Q: The target is a VOC domain-containing protein.

Its sequence is: METQPPMGGLTPHLTIIDGRAAEAIDFYGRAFGATVQNRVPGQDGKRLLHAHLTVNNAALMLNDDFPEYRGGNPEGAPAGVTLHLEVDDADTWFERAVAAGAEVAMPIGDQFWGARYGQVRDPFGYRWSIGGPLKK

The starting minibinder is: MEKLLERKRKNGKPVYEIFRKGDNFILIIYRPKSDEKEVVELPYDEKGLRSISAIVFMVSGEPLRLR

The two are predicted to dock like this:
Amino acid sequence: METQPPMGGLTPHLTIIDGRAAEAIDFYGRAFGATVQNRVPGQDGKRLLHAHLTVNNAALMLNDDFPEYRGGNPEGAPAGVTLHLEVDDADTWFERAVAAGAEVAMPIGDQFWGARYGQVRDPFGYRWSIGGPLKK
Amino acid sequence: MEKLLERKRKNGKPVYEIFRKGDNFILIIYRPKSDEKEVVELPYDEKGLRSISAIVFMVSGEPLRLR
Repeated sequence: METQPPMGGLTPHLTIIDGRAAEAIDFYGRAFGATVQNRVPGQDGKRLLHAHLTVNNAALMLNDDFPEYRGGNPEGAPAGVTLHLEVDDADTWFERAVAAGAEVAMPIGDQFWGARYGQVRDPFGYRWSIGGPLKK
Repeated sequence: MEKLLERKRKNGKPVYEIFRKGDNFILIIYRPKSDEKEVVELPYDEKGLRSISAIVFMVSGEPLRLR
């Protein structure tokens, strides 16, 4: 049996609260062109135990919150992290994310360090930064 | 089915069990406060093992120990 190559370097692993992981997969598909590599549903017919997506040629993992395994305490809203997408056309990616339902957190614009850059917050509370080359 | 691994609580009740069934892993996850369990079948390969590792950590708070 041949082994598969390692997944890569750093892989974000998101917890989606309120049973919305399947909705999040759909959103990331529409917003960021994400594709599903693997998903493992739970037996309740609603929540996912695990999902593995590809976003911008990188791995993203996610699952639903399962508070019952942690004493009944639900996971809190995400904080203190921004997921960066380095892309070829930041405006197109930014506009697609907003059209899919993301909220603008920092309007896209030219930055003094030579990047086209903006930030959005997705409907699940995760913040994303989108950066790329300046427009000609 | 061949049992590969298990984790138990202090009272002897299981947290999870992992079996091999042919070309698949069978992961059984036990809920702490009910008789309900989750049964997951995954390929017996590195991809299946990565999924099991993620699931086990999410439900138990501890990494999968293979040795």

A: All structures and outcomes here are computed predictions, not measurements of binding.

Q: What does M58I, in the binder's helix, do?

A: It is predicted to leave binding essentially unchanged. The binder's M58 rests against target L49, N63 and F66. Isoleucine, shorter and branched, keeps N63 and F66 but no longer reaches L49, which suggests that this particular contact is dispensable. The starting design remains the best design so far.

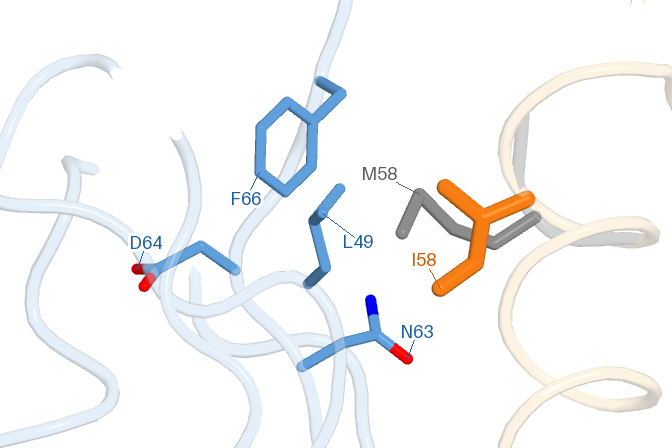
M58I with target L49, N63, D64 and F66, showing the old side chain in gray, the new one in orange and target residues in blue. The close-ups each come from a single predicted structure, whose polar contacts are dashed; the discussion ignores those that don't recur across predictions.

Q: What about Y30R, in the binder's third strand?

A: Predicted binding stays about the same. Tyrosine and arginine both only graze target Y69, although the binder's neighboring P32 gains contact with target E68. Position 30 seems too little involved for the change from ring to positive charge to matter, and Y30 stays.

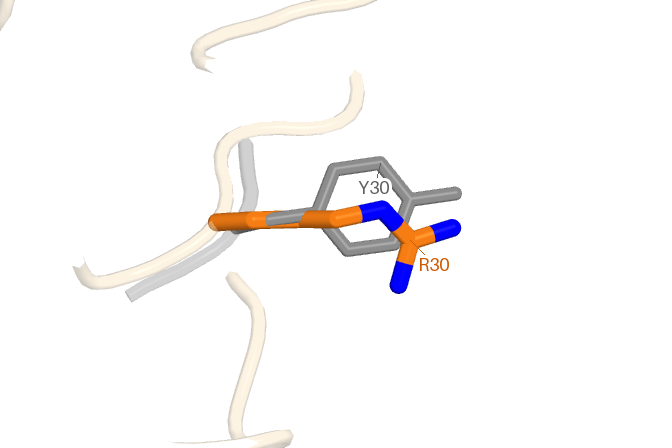
Y30R on the binder, with no target residue near enough to be drawn.

Q: How does a mutant with two helix substitutions, K47Y and A54M, fare?

A: The pair makes no appreciable difference to predicted binding. The binder's K47 lies against target N38, which tyrosine only brushes. At binder position 54, methionine keeps alanine's contact with target H50 and extends to H13 and M61. A gain might offset a loss, or neither might matter. Neither substitution is kept.

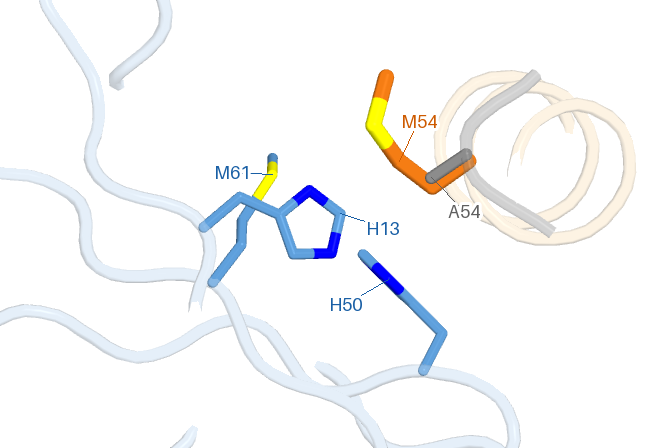
A54M with target H13, H50 and M61.

Q: And I55N, in the same helix?

A: This substitution is predicted to impair binding. The binder's I55 nestles among target V40, L49 and H50, a largely nonpolar patch. Asparagine probably suits it poorly because its amide needs hydrogen-bond partners. The mutant cannot be placed reliably on the target, so its contacts are unknown. I55 is retained.

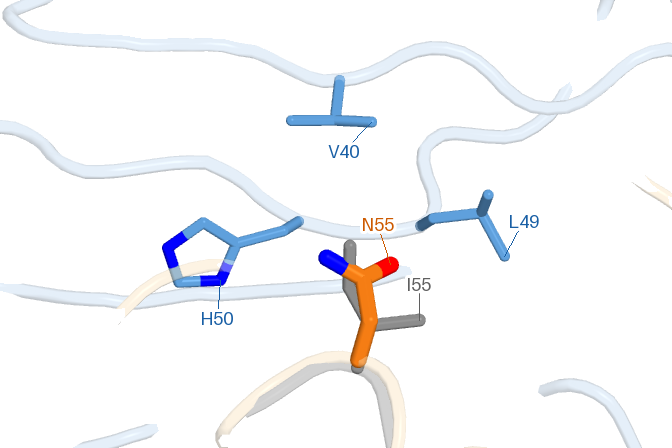
I55N laid onto the earlier design's pose, with target V40, L49 and H50.

Q: What happens with E46I, earlier in the helix?

A: Binding is expected to be much the same. The binder's glutamate skims target T3 and Q4, while isoleucine leans on target E2. These residues lie at the start of the target's chain, and chain ends are often mobile, so contact there may be worth little. The substitution is dropped.

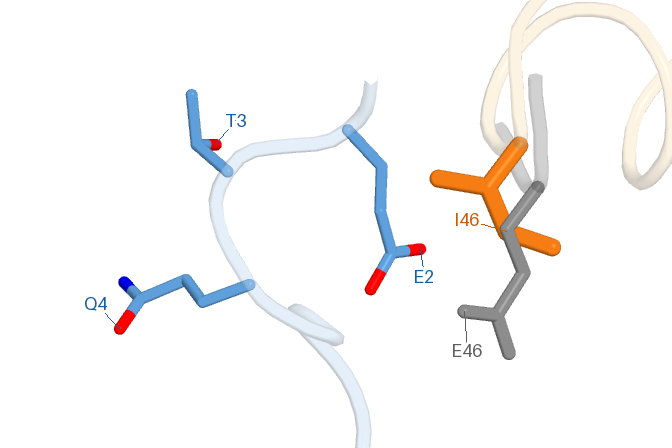
E46I with target E2, T3 and Q4.

Q: What do V15Q and K47E do together?

A: They are predicted to improve binding, and both enter the best design so far. Binder position 15, in the second strand, has no consistent target contact before or after. The binder's E47 keeps lysine's contact with target N38 and adds a hydrogen bond to target H52. That bond is a plausible contributor, since a carboxylate can accept a hydrogen bond from histidine, but the gain belongs to the pair.

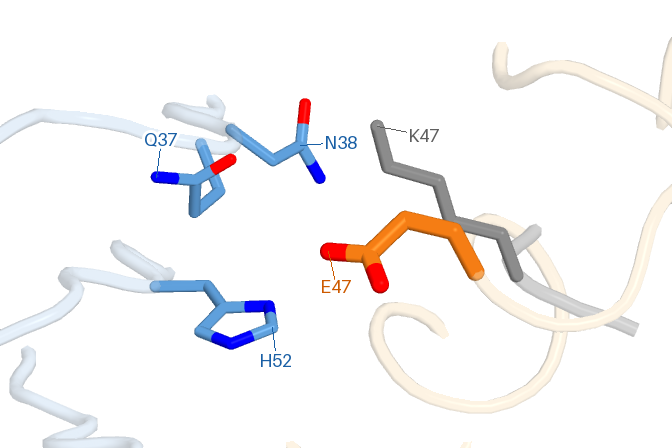
K47E with target Q37, N38 and H52.

Q: How about E38R, in the binder's fourth strand?

A: The charge reversal is predicted to impair binding. The binder's E38 lies along the target loop at G42 and Q43 and hydrogen-bonds to the Q43 backbone. Arginine is longer, and its side chain donates hydrogen bonds where glutamate accepts them, so it may not fit this loop. The mutant's placement is too uncertain to confirm that. E38 stays.

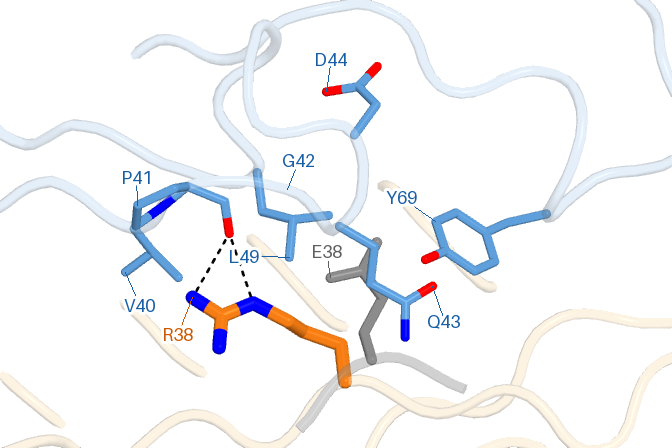
E38R with target V40, P41, G42, Q43, D44, L49 and Y69.

Q: What does the helix substitution R50H do?

A: It is predicted to impair binding and is set aside. In the best design so far, the binder's R50 touches target M61. Histidine keeps that contact and adds target M7, but the binder's E47 loses its packing against target N38. The ring may unsettle the nearby fit by more than its added contact repays.

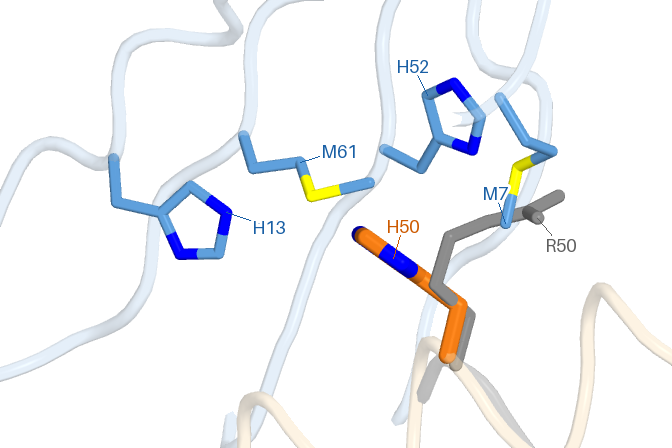
R50H with target M7, H13, H52 and M61.

Q: And P32I, in the loop after the binder's third strand?

A: No real change in binding is predicted. The binder's P32 sits against target E68 and Y69. Isoleucine keeps the Y69 contact and forms a backbone-to-backbone hydrogen bond with E68, while the binder's E38 gains a hydrogen bond to target Y69. The contacts do not explain why these additions bring no benefit, and the mutant is not kept.

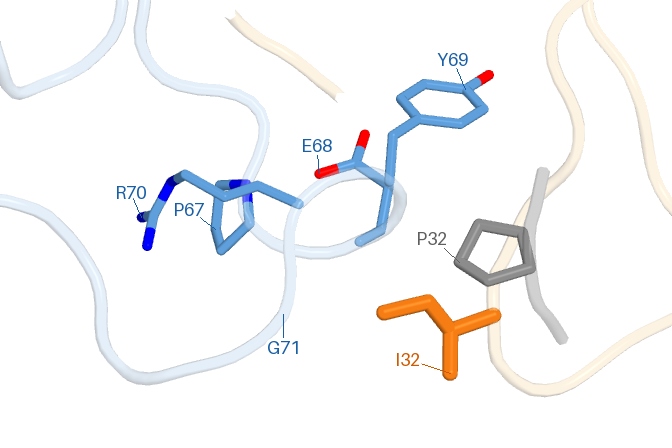
P32I with target P67, E68, Y69, R70 and G71.

Q: What comes of S51Q, in the helix?

A: Glutamine here is predicted to impair binding. It preserves serine's hydrogen bond to target N38 and also presses against target N38 and H50. However, binder E47 loses its packing with N38, and binder A54 loses its own with H50. The longer side chain appears to displace its neighbors, so S51 remains.

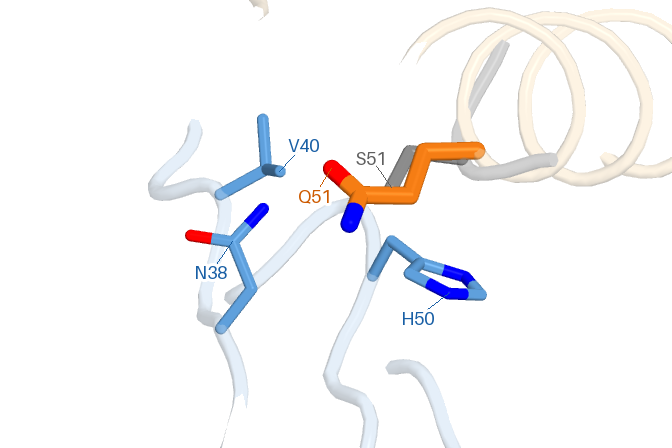
S51Q with target N38, V40 and H50.

Q: How does I29L, in the third strand, turn out?

A: It is predicted to improve binding and joins the best design so far. Both side chains rest against target Y69, and the binder's E38 now also touches target L49. Leucine is similarly hydrophobic but branches farther from the backbone, which may let this part of the sheet settle more snugly.

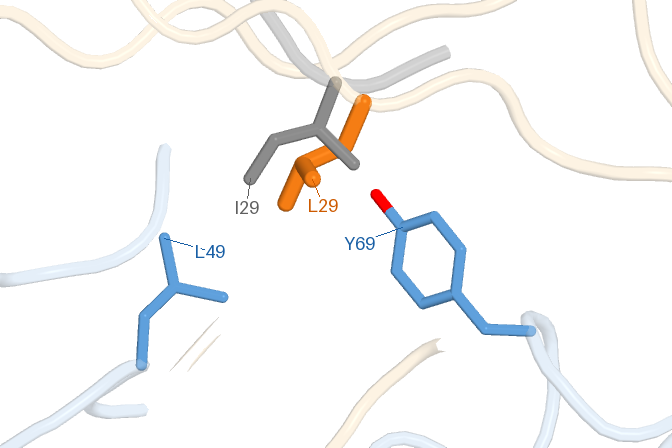
I29L with target L49 and Y69.

Q: What about P32A, back in the loop?

A: This mutant is predicted to improve binding and becomes the best design so far. Alanine trades proline's packing against target E68 and Y69 for a backbone-to-backbone hydrogen bond with E68. The binder's R9 gains a hydrogen bond to the backbone of target Y69, and binder E38 bonds to that tyrosine too while leaving target L49. Binder R31 loses its salt bridge with target E68 but also moves away from the like charge of target R47.

Removing proline frees a backbone NH and loosens the loop. Isoleucine makes the E68 bond too without a gain, though before I29L, so alanine's small size or the changed background may also matter.

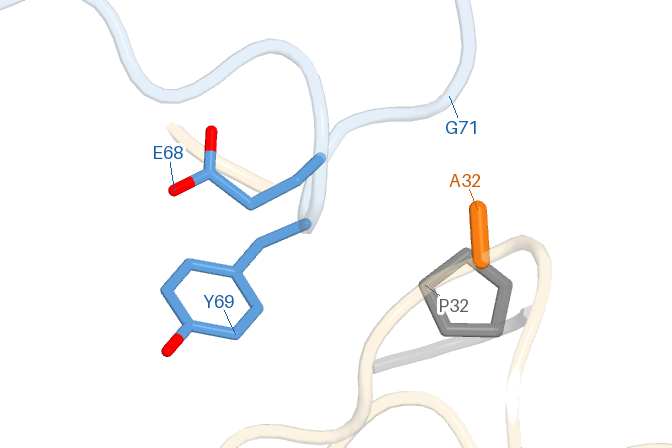
P32A with target E68, Y69 and G71.

Q: What does D45W do, just before the helix?

A: It is predicted to impair binding, so D45 stays. The binder's aspartate has no lasting target contact, whereas tryptophan reaches target M1. That contact does not explain the setback. Aspartate often stabilizes the start of a helix, so the cost might lie within the binder.

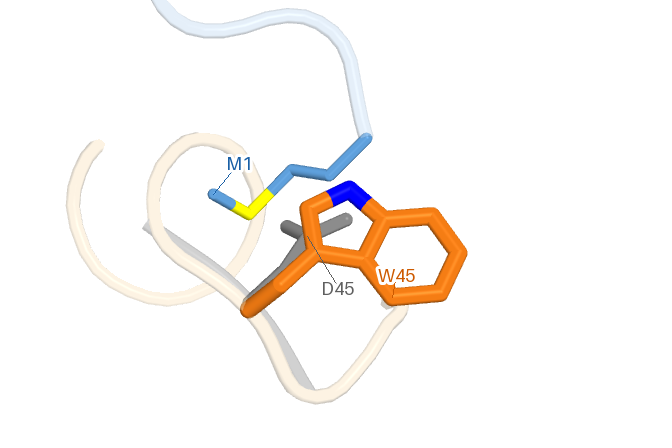
D45W with target M1.

Q: And the combination of R31A and E47Q?

A: Predicted binding holds about level. In the binder's loop, A31 keeps target Y69 but gives up E68. In its helix, Q47 keeps target N38 but loses the hydrogen bond to H52. Binder E38 rearranges, settling against target L49 and Y69 and exchanging its Y69 hydrogen bond for one involving backbone. Binder L29 parts from target L49, and binder S51 from target H50. These shifts may balance out, and neither substitution is carried forward.

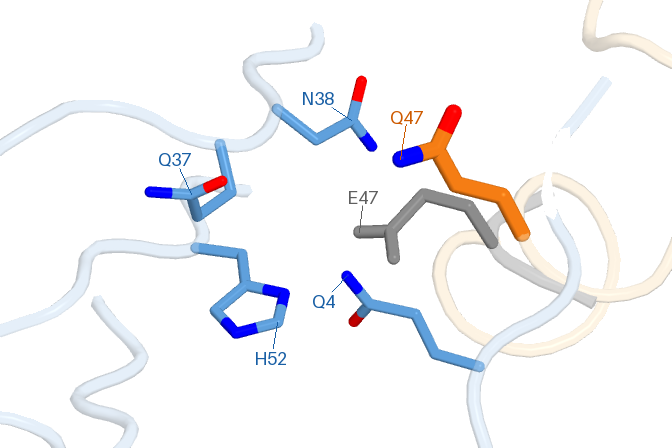
E47Q with target Q4, Q37, N38 and H52.

Q: What about Y30L together with E47N?

A: This pair is predicted to impair binding severely and is discarded. The binder's L30 only brushes target Y69, as tyrosine does. Binder N47 holds neither of glutamate's contacts with target N38 and H52, and binder S51 slips off target H50. Asparagine may be too short to reach, but leucine could also disturb the binder's sheet, so neither substitution can take the blame alone.

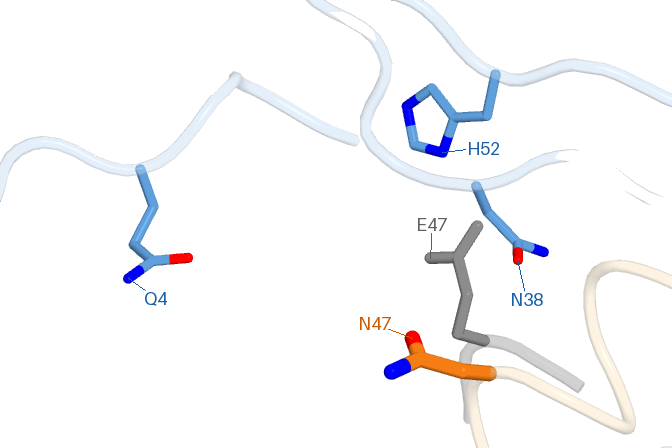
E47N with target Q4, N38 and H52.

Q: What happens when E47K alone restores the original lysine?

A: Binding is predicted to stay roughly as it is, and E47 remains. Lysine only skims target Q37 and N38, the hydrogen bond to target H52 disappears, and binder S51 loses contact with target H50. The H52 bond therefore seems dispensable in this background, a reason for caution in crediting it with the gain from V15Q and K47E.

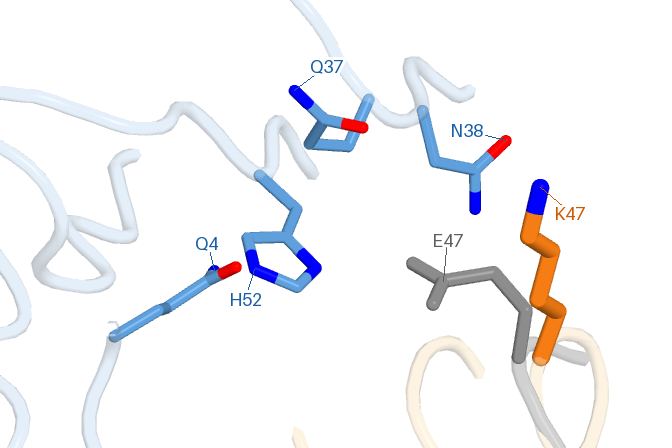
E47K with target Q4, Q37, N38 and H52.

Q: How do L42V and M58F fare together?

A: Their predicted effect on binding is negligible. In the binder's fourth strand, V42 touches target V40 just as leucine does. Binder F58 keeps target N63 but exchanges L49 and F66 for T15, D65 and R70. The site seems to accommodate a ring without rewarding it, and neither substitution is adopted.

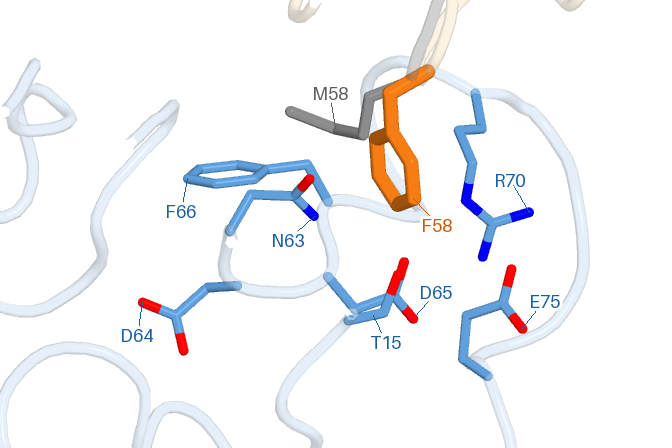
M58F with target T15, N63, D64, D65, F66, R70 and E75.

Q: And R50E, in the helix?

A: Glutamate is predicted to improve binding and is kept. In the best design so far, the binder's R50 only grazes target P5. E50 hydrogen-bonds to target H50 and H52 and lies against H52 and M61. Binder E47 gives up its own bond to H52, and binder S51 loses contact with target H50. Position 50 appears better placed than 47 to offer a carboxylate to both histidines, which neither arginine nor histidine can supply.

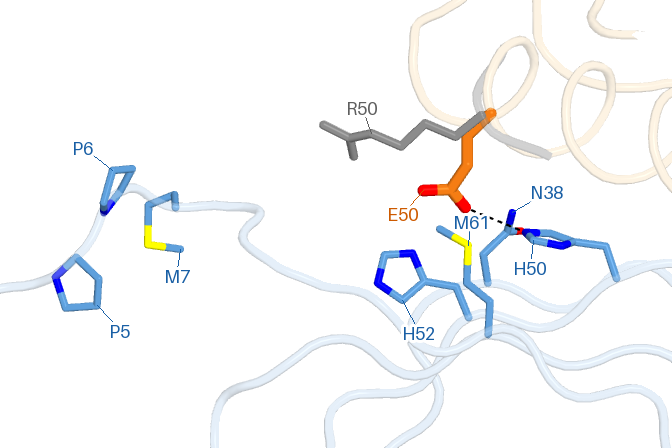
R50E with target P5, P6, M7, N38, H50, H52 and M61.

Q: Which design is best overall?

A: The one carrying V15Q, I29L, P32A, K47E and R50E. Together they are predicted to improve binding greatly over the start, and the interface is modelled with confidence.

Its sequence is: MEKLLERKRKNGKPQYEIFRKGDNFILILYRAKSDEKEVVELPYDEEGLESISAIVFMVSGEPLRLR

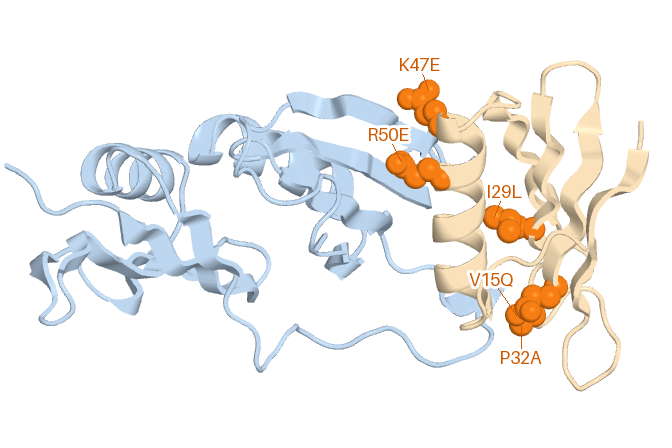
The whole final complex, with the target pale blue, the binder pale orange and side chains that differ from the start as orange spheres.

Q: What does this target want from a binder?

A: The predictions favor a helix that brings both polar and nonpolar groups to the target's strands. That means glutamate at binder position 50 for target H50 and H52, a small hydrogen-bonding serine at 51 for target N38, and a hydrophobic residue at 55 for target L49 and H50. Binder position 58 accepts several nonpolar shapes, and 47 tolerates glutamate or lysine.

Around target E68 and Y69, they favor leucine at binder position 29 and alanine at 32, with its backbone free to hydrogen-bond. Glutamate at binder position 38 links target Y69 with the target's Q43 loop.

They disfavor arginine at binder position 38, histidine at 50, glutamine at 51, asparagine at 55, tryptophan at 45, and especially Y30L combined with E47N. Added contact with the very start of the target's chain brings no predicted benefit.